Recognition of the response regulator PleD by a helical minibinder

A tyrosine stands on a helix of the response regulator PleD from Paeniclostridium sordellii, its aromatic ring surrounded by aspartates and lysines. This surface is the target of an 84-residue minibinder.

Target sequence: MTNLYNRKYLDYYMKKNKKHIVNNNISVILTDIDYFKNYNDSYGHIKGDKVIKEVANSIIENIKNYGIAIRYGGEEIVIVLPNTNIDEAKIIANKIQSSISEKNIEHKHSNVSDKLTISMGVYSKVYLYNDNIYSIIDNADKALYKAKSNGKNRYEIH

Starting binder: MSQAAFNALLIAFLFSLLKIVSDAEQMDKKERKHVLKHLKKALKKAKKAHKKHHHDDDDEDAHHQRKLMKRIAQRIEQAEEMDQ

In silico complex, binder last:
């Protein structure tokens, strides 16, 4: 299992930190492992689970205490960064990309690289009182889709 | 229509459904219930179109479509729970 939080904790986190988040910049980074189905098909689900854990650990190390990482789907991890503007989020996204690249994880059945890569979508806004974190994540997902459409192994901003 | 064009249209449609769920969360109970009913129908049609146009699970576009449809279903459920 990863050391990631779940969606219920995301709800708790947003409620607990609402005073610090409202009227301040918030950034969200949604990550997805490129060709992960192919990875599992080639190397097995046990190795796939290990890779998810490695990606999760890289994310946690690079966000430190600036936010939280949530396992949002099977291979999707959402990063929520309160009090973080778009420029700061881009720096974090770059660090995560580099950290994953440095792990040098083999992926012979990726169409992007012979190494495991991730794609990321970034979205930032000022969090208003009536905002919904899931709507903000949806905008990051639009950026993630663009990253995948533009060749994967990158981040995009919405 | 090409497969690529279909994928782009379905993805855009699924993102529009997510926005409508977000809008529904801001509606009053009566309006929200009405909108969520229509969203469920739209999601069902999207699932049918997805299944008809994808023959295996190796397609990255098919995977993303399934992910979005699952997310929409979860968000609809959450919105319904607001009225409980």
């Amino acid at each position: 299992m990863t050391n990631l939080y779940n969606r219920k904790y995301l709800d708790y986190y947003m409620k607990k930190n609402k005073k610090h988040i409202v009227n301040n910049n918030i950034s969200v980074i949604l990550t997805d492992i490129d060709y992960f189905k192919n990875y599992n098909d080639s190397y097995g689900h046990i190795k796939g689970d290990k890779v998810i854990k490695e990606v999760a650990n890289s994310i946690i190390e690079n966000i430190k205490n600036y936010g939280i990482a949530i396992r949002y789907g099977g291979e999707e991890i959402v990063i929520v960064l309160p009090n973080t503007n778009i420029d700061e989020a881009k720096i974090i996204a770059n660090k995560i990309q580099s950290s994953i690249s440095e792990k040098n994880i083999e992926h012979k059945h990726s169409n992007v690289s012979d190494k495991l890569t991730i794609s990321m979508g970034v979205y930032s806004k000022v969090y208003l009182y009536n905002d919904n974190i899931y709507s903000i994540i949806d905008n990051a997902d639009k950026a993630l889709y663009k990253a995948k459409s533009n060749g994967k192994n990158r981040y995009e901003i919405h | 229509m090409s497969q690529a064009a279909f994928n782009a249209l379905l993805i855009a449609f699924l993102f529009s459904l997510l926005k409508i769920v977000s809008d529904a969360e801001q509606m009053d109970k009566k309006e929200r219930k009405h909108v969520l009913k229509h969203l469920k129908k739209a999601l069902k049609k999207a699932k049918k179109a997805h299944k008809k146009h994808h023959h295996d699970d190796d397609d990255e576009d098919a995977h993303h479509q399934r992910k979005l449809m699952k997310r929409i279903a979860q968000r609809i459920e959450q919105a319904e729970e607001m009225d409980q």

Every structure and effect described here is a prediction, and none rests on a binding measurement.

The tyrosine is target Tyr145, and at the start it meets Ile11 of the binder's first helix and His64 of its third. Farther along the third helix, binder Lys67, Arg71 and Arg75 face an acidic patch formed by target Asp32, Glu76, Asp138 and Asp141. Each step makes several replacements in the best design so far and is compared with it. Residues belong to the binder unless identified as the target's.

Step 1. Ile11 to Lys, Phe15 to Ile, Leu68 to Ile and Arg71 to Leu greatly reduce predicted binding. The variant cannot be placed reliably, so any explanation rests on the old contacts. Ile11 lies against target Tyr145, Phe15 covers target Asp141 and Lys142, and Leu68 only grazes the site. Arg71 forms salt bridges with target Glu76 and Asp141, which leucine cannot reproduce.

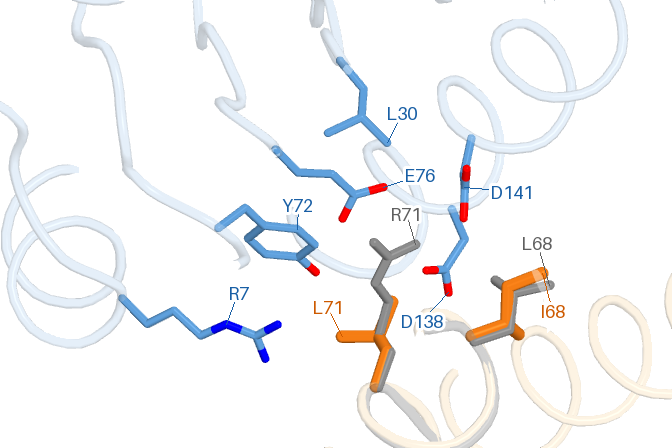
Arg71 to Leu and Leu68 to Ile, with old side chains gray, new ones orange and target residues, including Glu76 and Asp141, blue. Dashes in these pictures mark polar contacts in a single prediction; the text counts only contacts that most of the models share.

Step 2. The calculation strongly disfavors Phe15 to Met, Leu18 to Ile and Asp58 to Lys, and finds no dependable binding mode. Asp58, in a loop, pairs with target Lys37, so a lysine there probably turns attraction into repulsion. The other replacements reshape the first helix where it rests on target Asp138, Asp141 and Lys142.

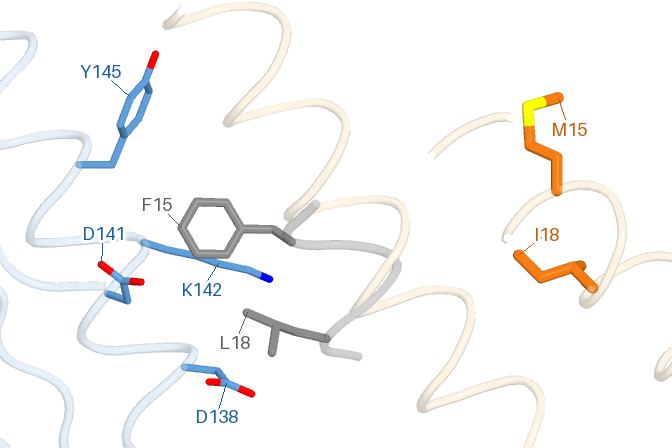
Phe15 to Met and Leu18 to Ile beside target Asp138, Asp141, Lys142 and Tyr145.

Step 3. With Leu18 to His, Ser22 to Arg and Lys67 to Tyr, predicted binding falls sharply. No clear complex emerges. Lys67 bridges target Asp32 and Glu76, and a neutral ring cannot balance those charges. Arginine also adds bulk where the small Ser22 just brushes target Ser135 and Asp138.

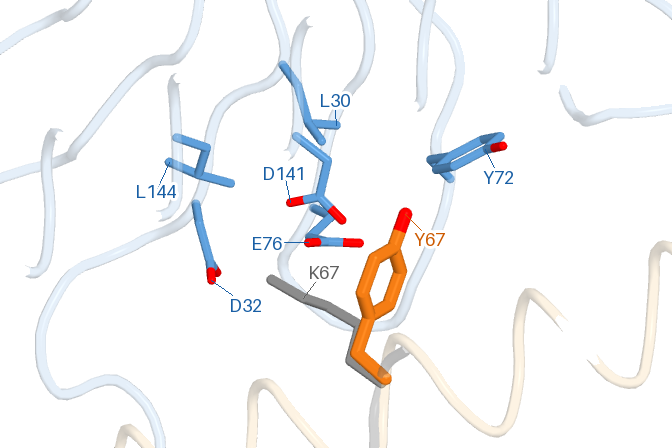
Lys67 to Tyr among target Leu30, Asp32, Glu76 and Asp141.

Step 4. Phe15 to Tyr, Leu18 to Phe, Asp61 to Ser and Arg75 to Glu are strongly disfavored, leaving the binder's placement uncertain. Arg75 lies on target Tyr134 and pairs with target Asp138, so glutamate would set one acid against another. The larger side chains at positions 15 and 18 may also fit poorly.

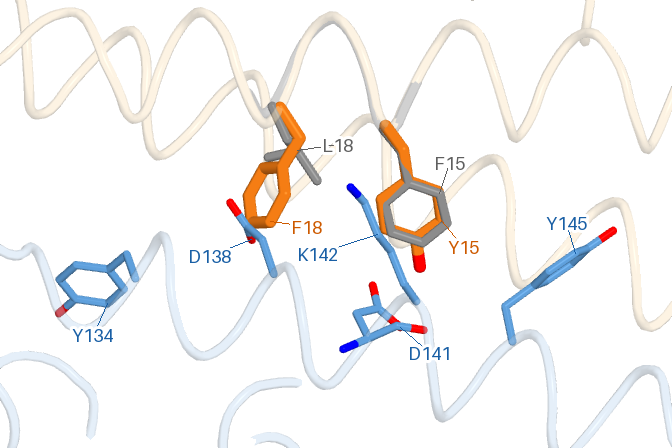
Phe15 to Tyr and Leu18 to Phe near target Tyr134, Asp138, Lys142 and Tyr145.

Step 5. Leu18 to His, Glu25 to Thr, Arg71 to Leu and Arg75 to Ser bring a large reduction in predicted binding, with no trustworthy model of the complex. Two arginines leave the acidic patch at once, a plausible cause. Threonine may also be too short to keep the hydrogen bond from Glu25 to target Asn132.

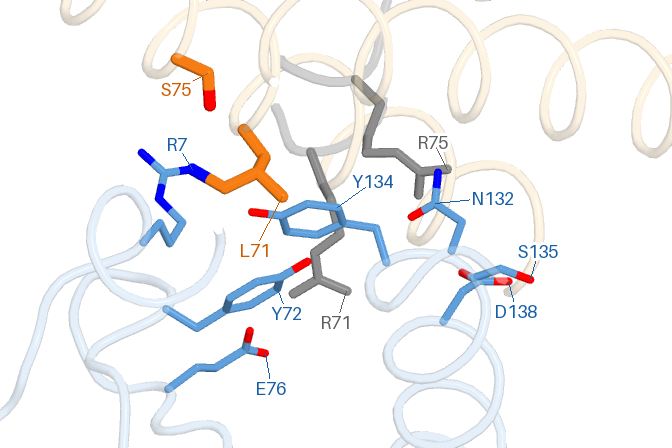
Arg71 to Leu and Arg75 to Ser with target Tyr72, Glu76, Tyr134 and Asp138.

Step 6. Predicted binding is reduced by Ile11 to Val, His63 to Tyr and Gln74 to Phe, and the starting design remains the best so far. His63 hydrogen-bonds to target Glu75 and Gln74 to target Arg7, while Ile11 touches target Tyr145. The variant's position is too uncertain to show what the new side chains do.

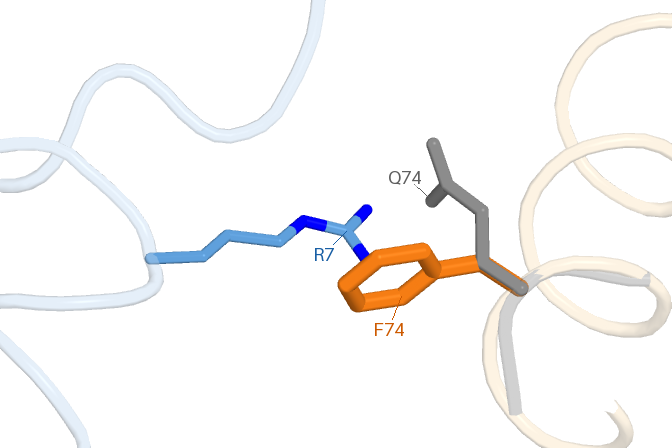
Gln74 to Phe beside target Arg7.

Step 7. His63 to Tyr, His64 to Asp and Gln74 to Phe greatly improve predicted binding, and all three are carried forward. Tyr63 keeps the hydrogen bond to target Glu75 and lies against both that residue and target Lys37. Asp64 stays on target Tyr145 and gains a salt bridge to target Lys148, although target Asp32 is close. Phe74 trades a hydrogen bond for packing against target Arg7 and Tyr134, whose flat groups suit an aromatic ring. Elsewhere, Glu60 gains a hydrogen bond to the backbone of target Tyr35, Gln78 reaches target Tyr134, and Lys67 exchanges target Glu76 for target Glu75. Step 6 has the same two aromatic replacements, which suggests that Asp64 matters, but the two variants also differ at position 11.

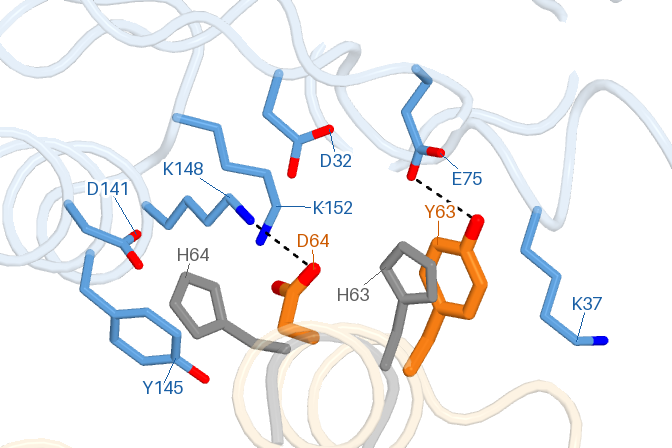
His64 to Asp and His63 to Tyr with target Asp32, Lys37, Glu75, Tyr145 and Lys148.

Step 8. Phe15 to Ala, Phe74 to Asp and Arg75 to Leu are heavily disfavored by the calculation, which settles on no reliable arrangement. Two rings that cover target side chains disappear, along with the charge that pairs with target Asp138. Both contacting helices probably lose support.

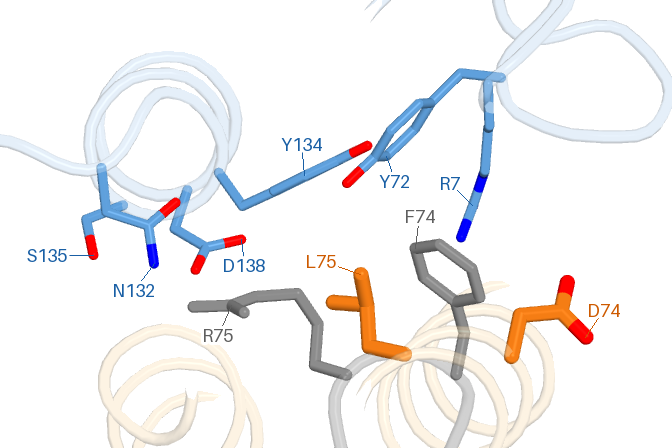
Arg75 to Leu and Phe74 to Asp near target Arg7, Tyr134 and Asp138.

Step 9. After Tyr63 to Ala, Asp64 to Glu, Lys67 to Met and Gln78 to Glu, predicted binding is much reduced and the bound geometry is unresolved. Alanine lacks the ring and hydroxyl that engage target Lys37 and Glu75. Methionine approximates lysine's shape but cannot form its salt bridges. These losses obscure whether a longer acid is acceptable at position 64.

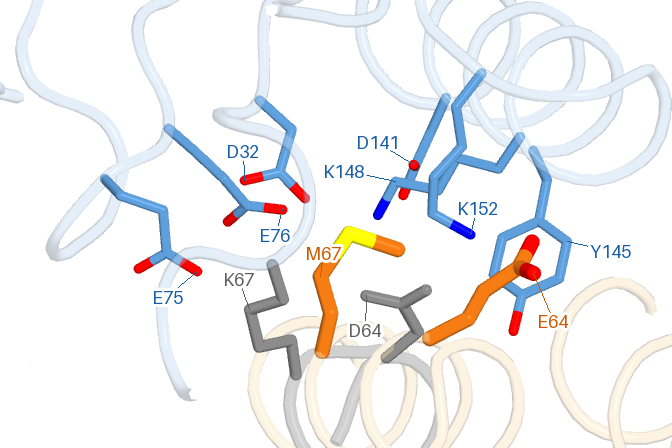
Lys67 to Met and Asp64 to Glu with target Asp32, Glu75, Lys148 and Lys152.

Step 10. The calculation favors Ile11 to Val, Val21 to Ile, Ile72 to Val and Glu81 to Lys, and all four enter the best design so far. Val11 rests on target Tyr145 as isoleucine does, and the other three make no lasting contact with the target before or after. The contacts do not explain the gain.

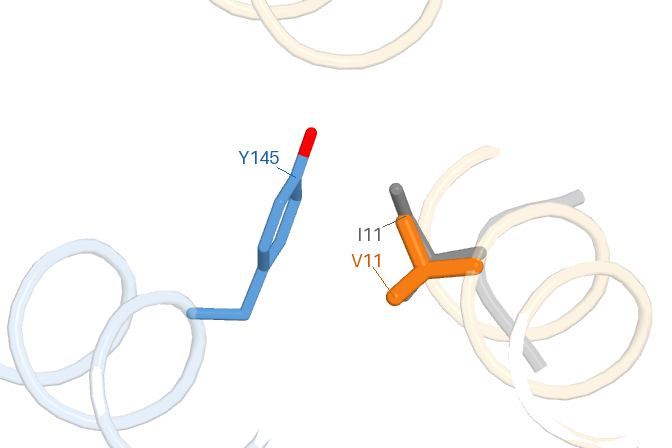
Ile11 to Val beside target Tyr145.

Step 11. Glu60 to His, Lys67 to Met, Leu68 to Pro and Arg71 to Lys sharply reduce predicted binding and yield no credible complex. The first two remove charges paired with target Lys152, Asp32 and Glu75. Proline may distort the third helix where Leu68 now meets target Tyr145. Lysine keeps the charge at position 71, and its own effect cannot be separated.

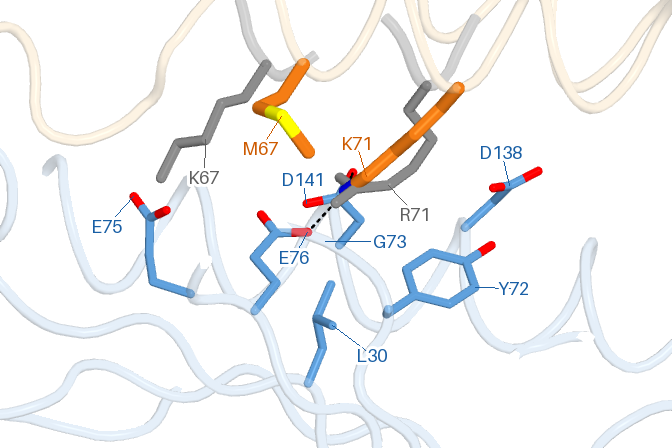
Arg71 to Lys and Lys67 to Met among target Tyr72, Glu75, Glu76 and Asp141.

Step 12. Leu9 to Ala, Leu10 to Met and Asp28 to Ser leave predicted binding essentially unchanged and are not retained. Neither the old nor the new side chains, two in the first helix and one in a loop, engage the target consistently, which fits the neutral result.

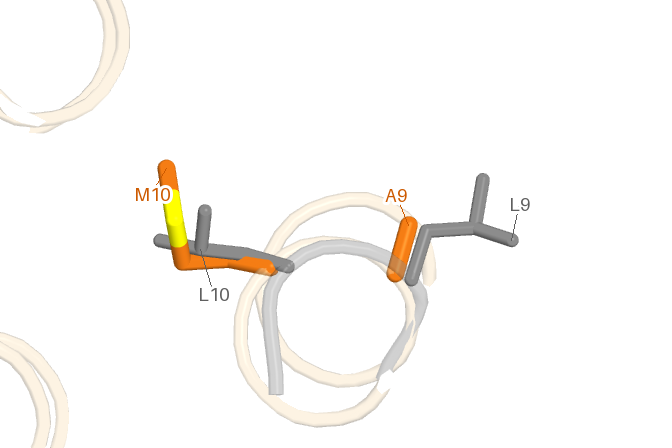
Leu9 to Ala and Leu10 to Met, with no target residue near enough to draw.

Step 13. Val11 to Phe, Phe15 to Asn, Ser22 to Gln and Glu60 to Met are strongly disfavored. Met60 touches target Tyr35 and Asn38 but loses glutamate's backbone hydrogen bond and its salt bridge to target Lys152. Asn15 hardly reaches the surface that the ring covered, and Leu18 leaves target Asp138. Phe11 still meets target Tyr145, and Gln22 keeps serine's hydrogen bond to target Ser135 while adding others to that residue's backbone and to target Asn139. These additions apparently cannot repay the losses.

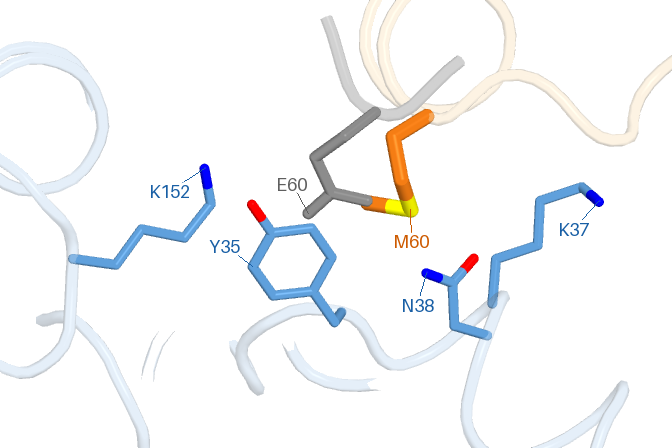
Glu60 to Met with target Tyr35, Lys37, Asn38 and Lys152.

Step 14. Predicted binding drops steeply with Phe15 to Ile, Glu60 to Phe and Gln65 to Asp. Ile15 retains target Lys142 but loses target Asp141 and Tyr145, suggesting that hydrophobicity alone does not substitute for the ring's reach. Phe60 lies against target Tyr35, Asn38 and Asn111 without glutamate's polar bonds. Position 65 gives up only a marginal contact with target Tyr145.

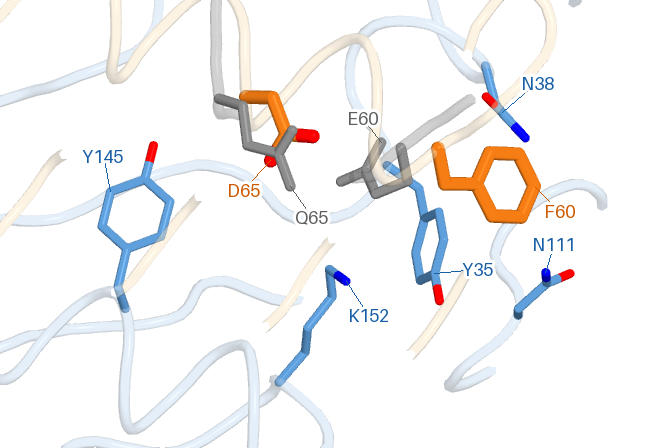
Glu60 to Phe and Gln65 to Asp near target Tyr35, Asn38, Asn111, Tyr145 and Lys152.

Step 15. Val11 to Ile, Tyr63 to His and Phe74 to Gln restore three starting residues and reduce predicted binding. His63 still touches target Lys37 and hydrogen-bonds to target Glu75, but no longer packs against the latter. Gln74 regains its bond to target Arg7 and loses target Tyr134. Since Asp64 remains, the larger rings may have value of their own, though position 11 again changes with them.

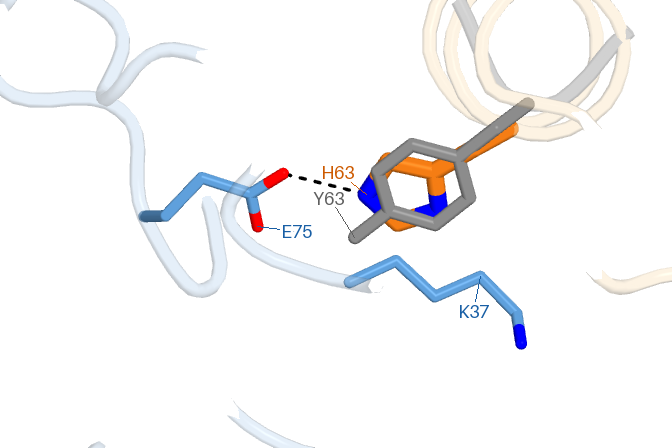
Tyr63 to His beside target Lys37 and Glu75.

Step 16. The calculation strongly disfavors Glu60 to Arg, Leu68 to Ile and Arg75 to Trp, and seats the binder differently. Arg60 moves from target Tyr35 and Lys152 to target Lys142 and Tyr145, while Ile68 disengages. Trp75 lies on target Arg7 and Tyr72 instead of target Tyr134 and Asp138. The original charge pairs may therefore help hold the third helix in register.

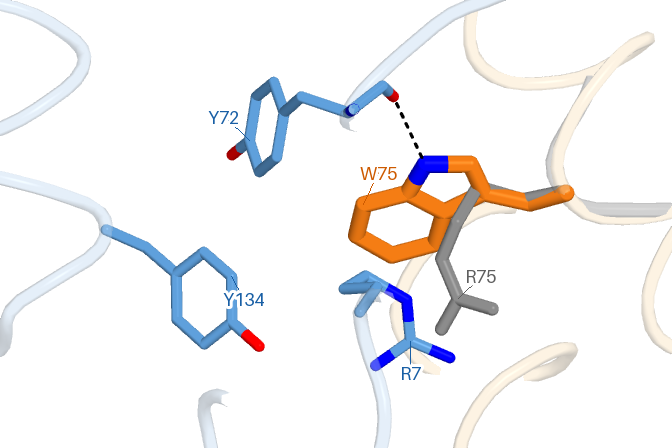
Arg75 to Trp with target Arg7, Tyr72 and Tyr134.

Step 17. Glu60 to Leu, Tyr63 to Phe and Gln78 to Glu greatly reduce predicted binding, and no placement is convincing. Leucine removes the acid paired with target Lys152, and phenylalanine lacks the hydroxyl for bonding to target Glu75. Glu78 adds a charge beside target Tyr134. Any of these could contribute.

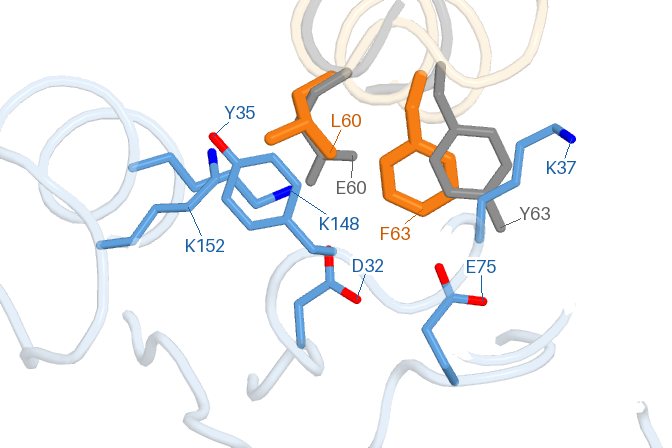
Glu60 to Leu and Tyr63 to Phe near target Tyr35, Lys37, Glu75 and Lys152.

Step 18. Phe15 to Val, Ser22 to Asn, Glu25 to Tyr and Tyr63 to Asp are heavily disfavored, with no well-defined complex. Asp63 would face the like charge of target Glu75, and valine offers much less surface than Phe15. Hydrogen bonds to target Ser135 and Asn132 may suffer too.

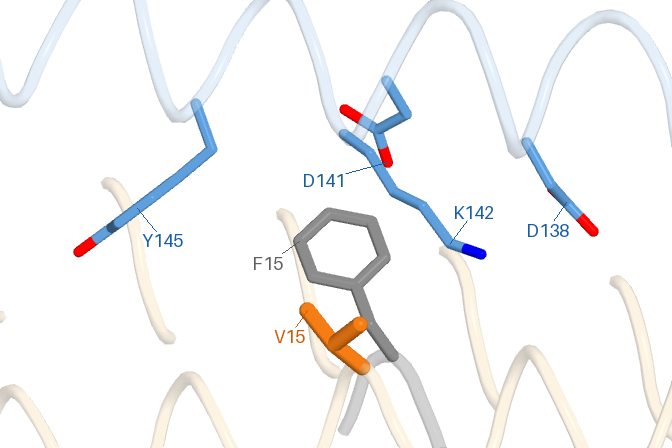
Phe15 to Val beside target Asp138, Asp141, Lys142 and Tyr145.

The best design overall is that of step 10, which differs from the start by Val11, Ile21, Tyr63, Asp64, Val72, Phe74 and Lys81. Its predicted binding is greatly improved, and its interface is modelled with confidence.

Final binder: MSQAAFNALLVAFLFSLLKIISDAEQMDKKERKHVLKHLKKALKKAKKAHKKHHHDDDDEDAYDQRKLMKRVAFRIEQAEKMDQ

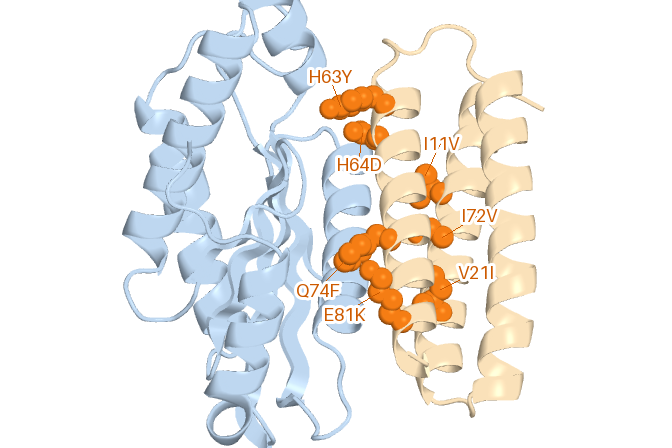
The final complex, with the target pale blue, the binder pale orange and side chains that differ from the start as orange spheres.

The predictions favor a third helix that matches the target's charges. Acids at positions 60 and 64 meet target Lys148 and Lys152, with Glu60 also bonding to the backbone of target Tyr35. Lys67 pairs with target Asp32 and Glu75, Arg71 with target Glu76 and Asp141, and Arg75 with target Asp138. Aromatic rings add packing: Tyr63 on target Lys37 and Glu75, and Phe74 on target Arg7 and Tyr134. Phe15, Val11 and Leu68 gather around target Tyr145, while Leu18 and the polar Ser22 and Glu25 extend the contact along the first helix.

The predictions disfavor combinations that neutralize or reverse the paired charges, replace Phe15, or put proline in the third helix. Because no replacement is tested alone, these preferences are firmer as a pattern than for any single residue.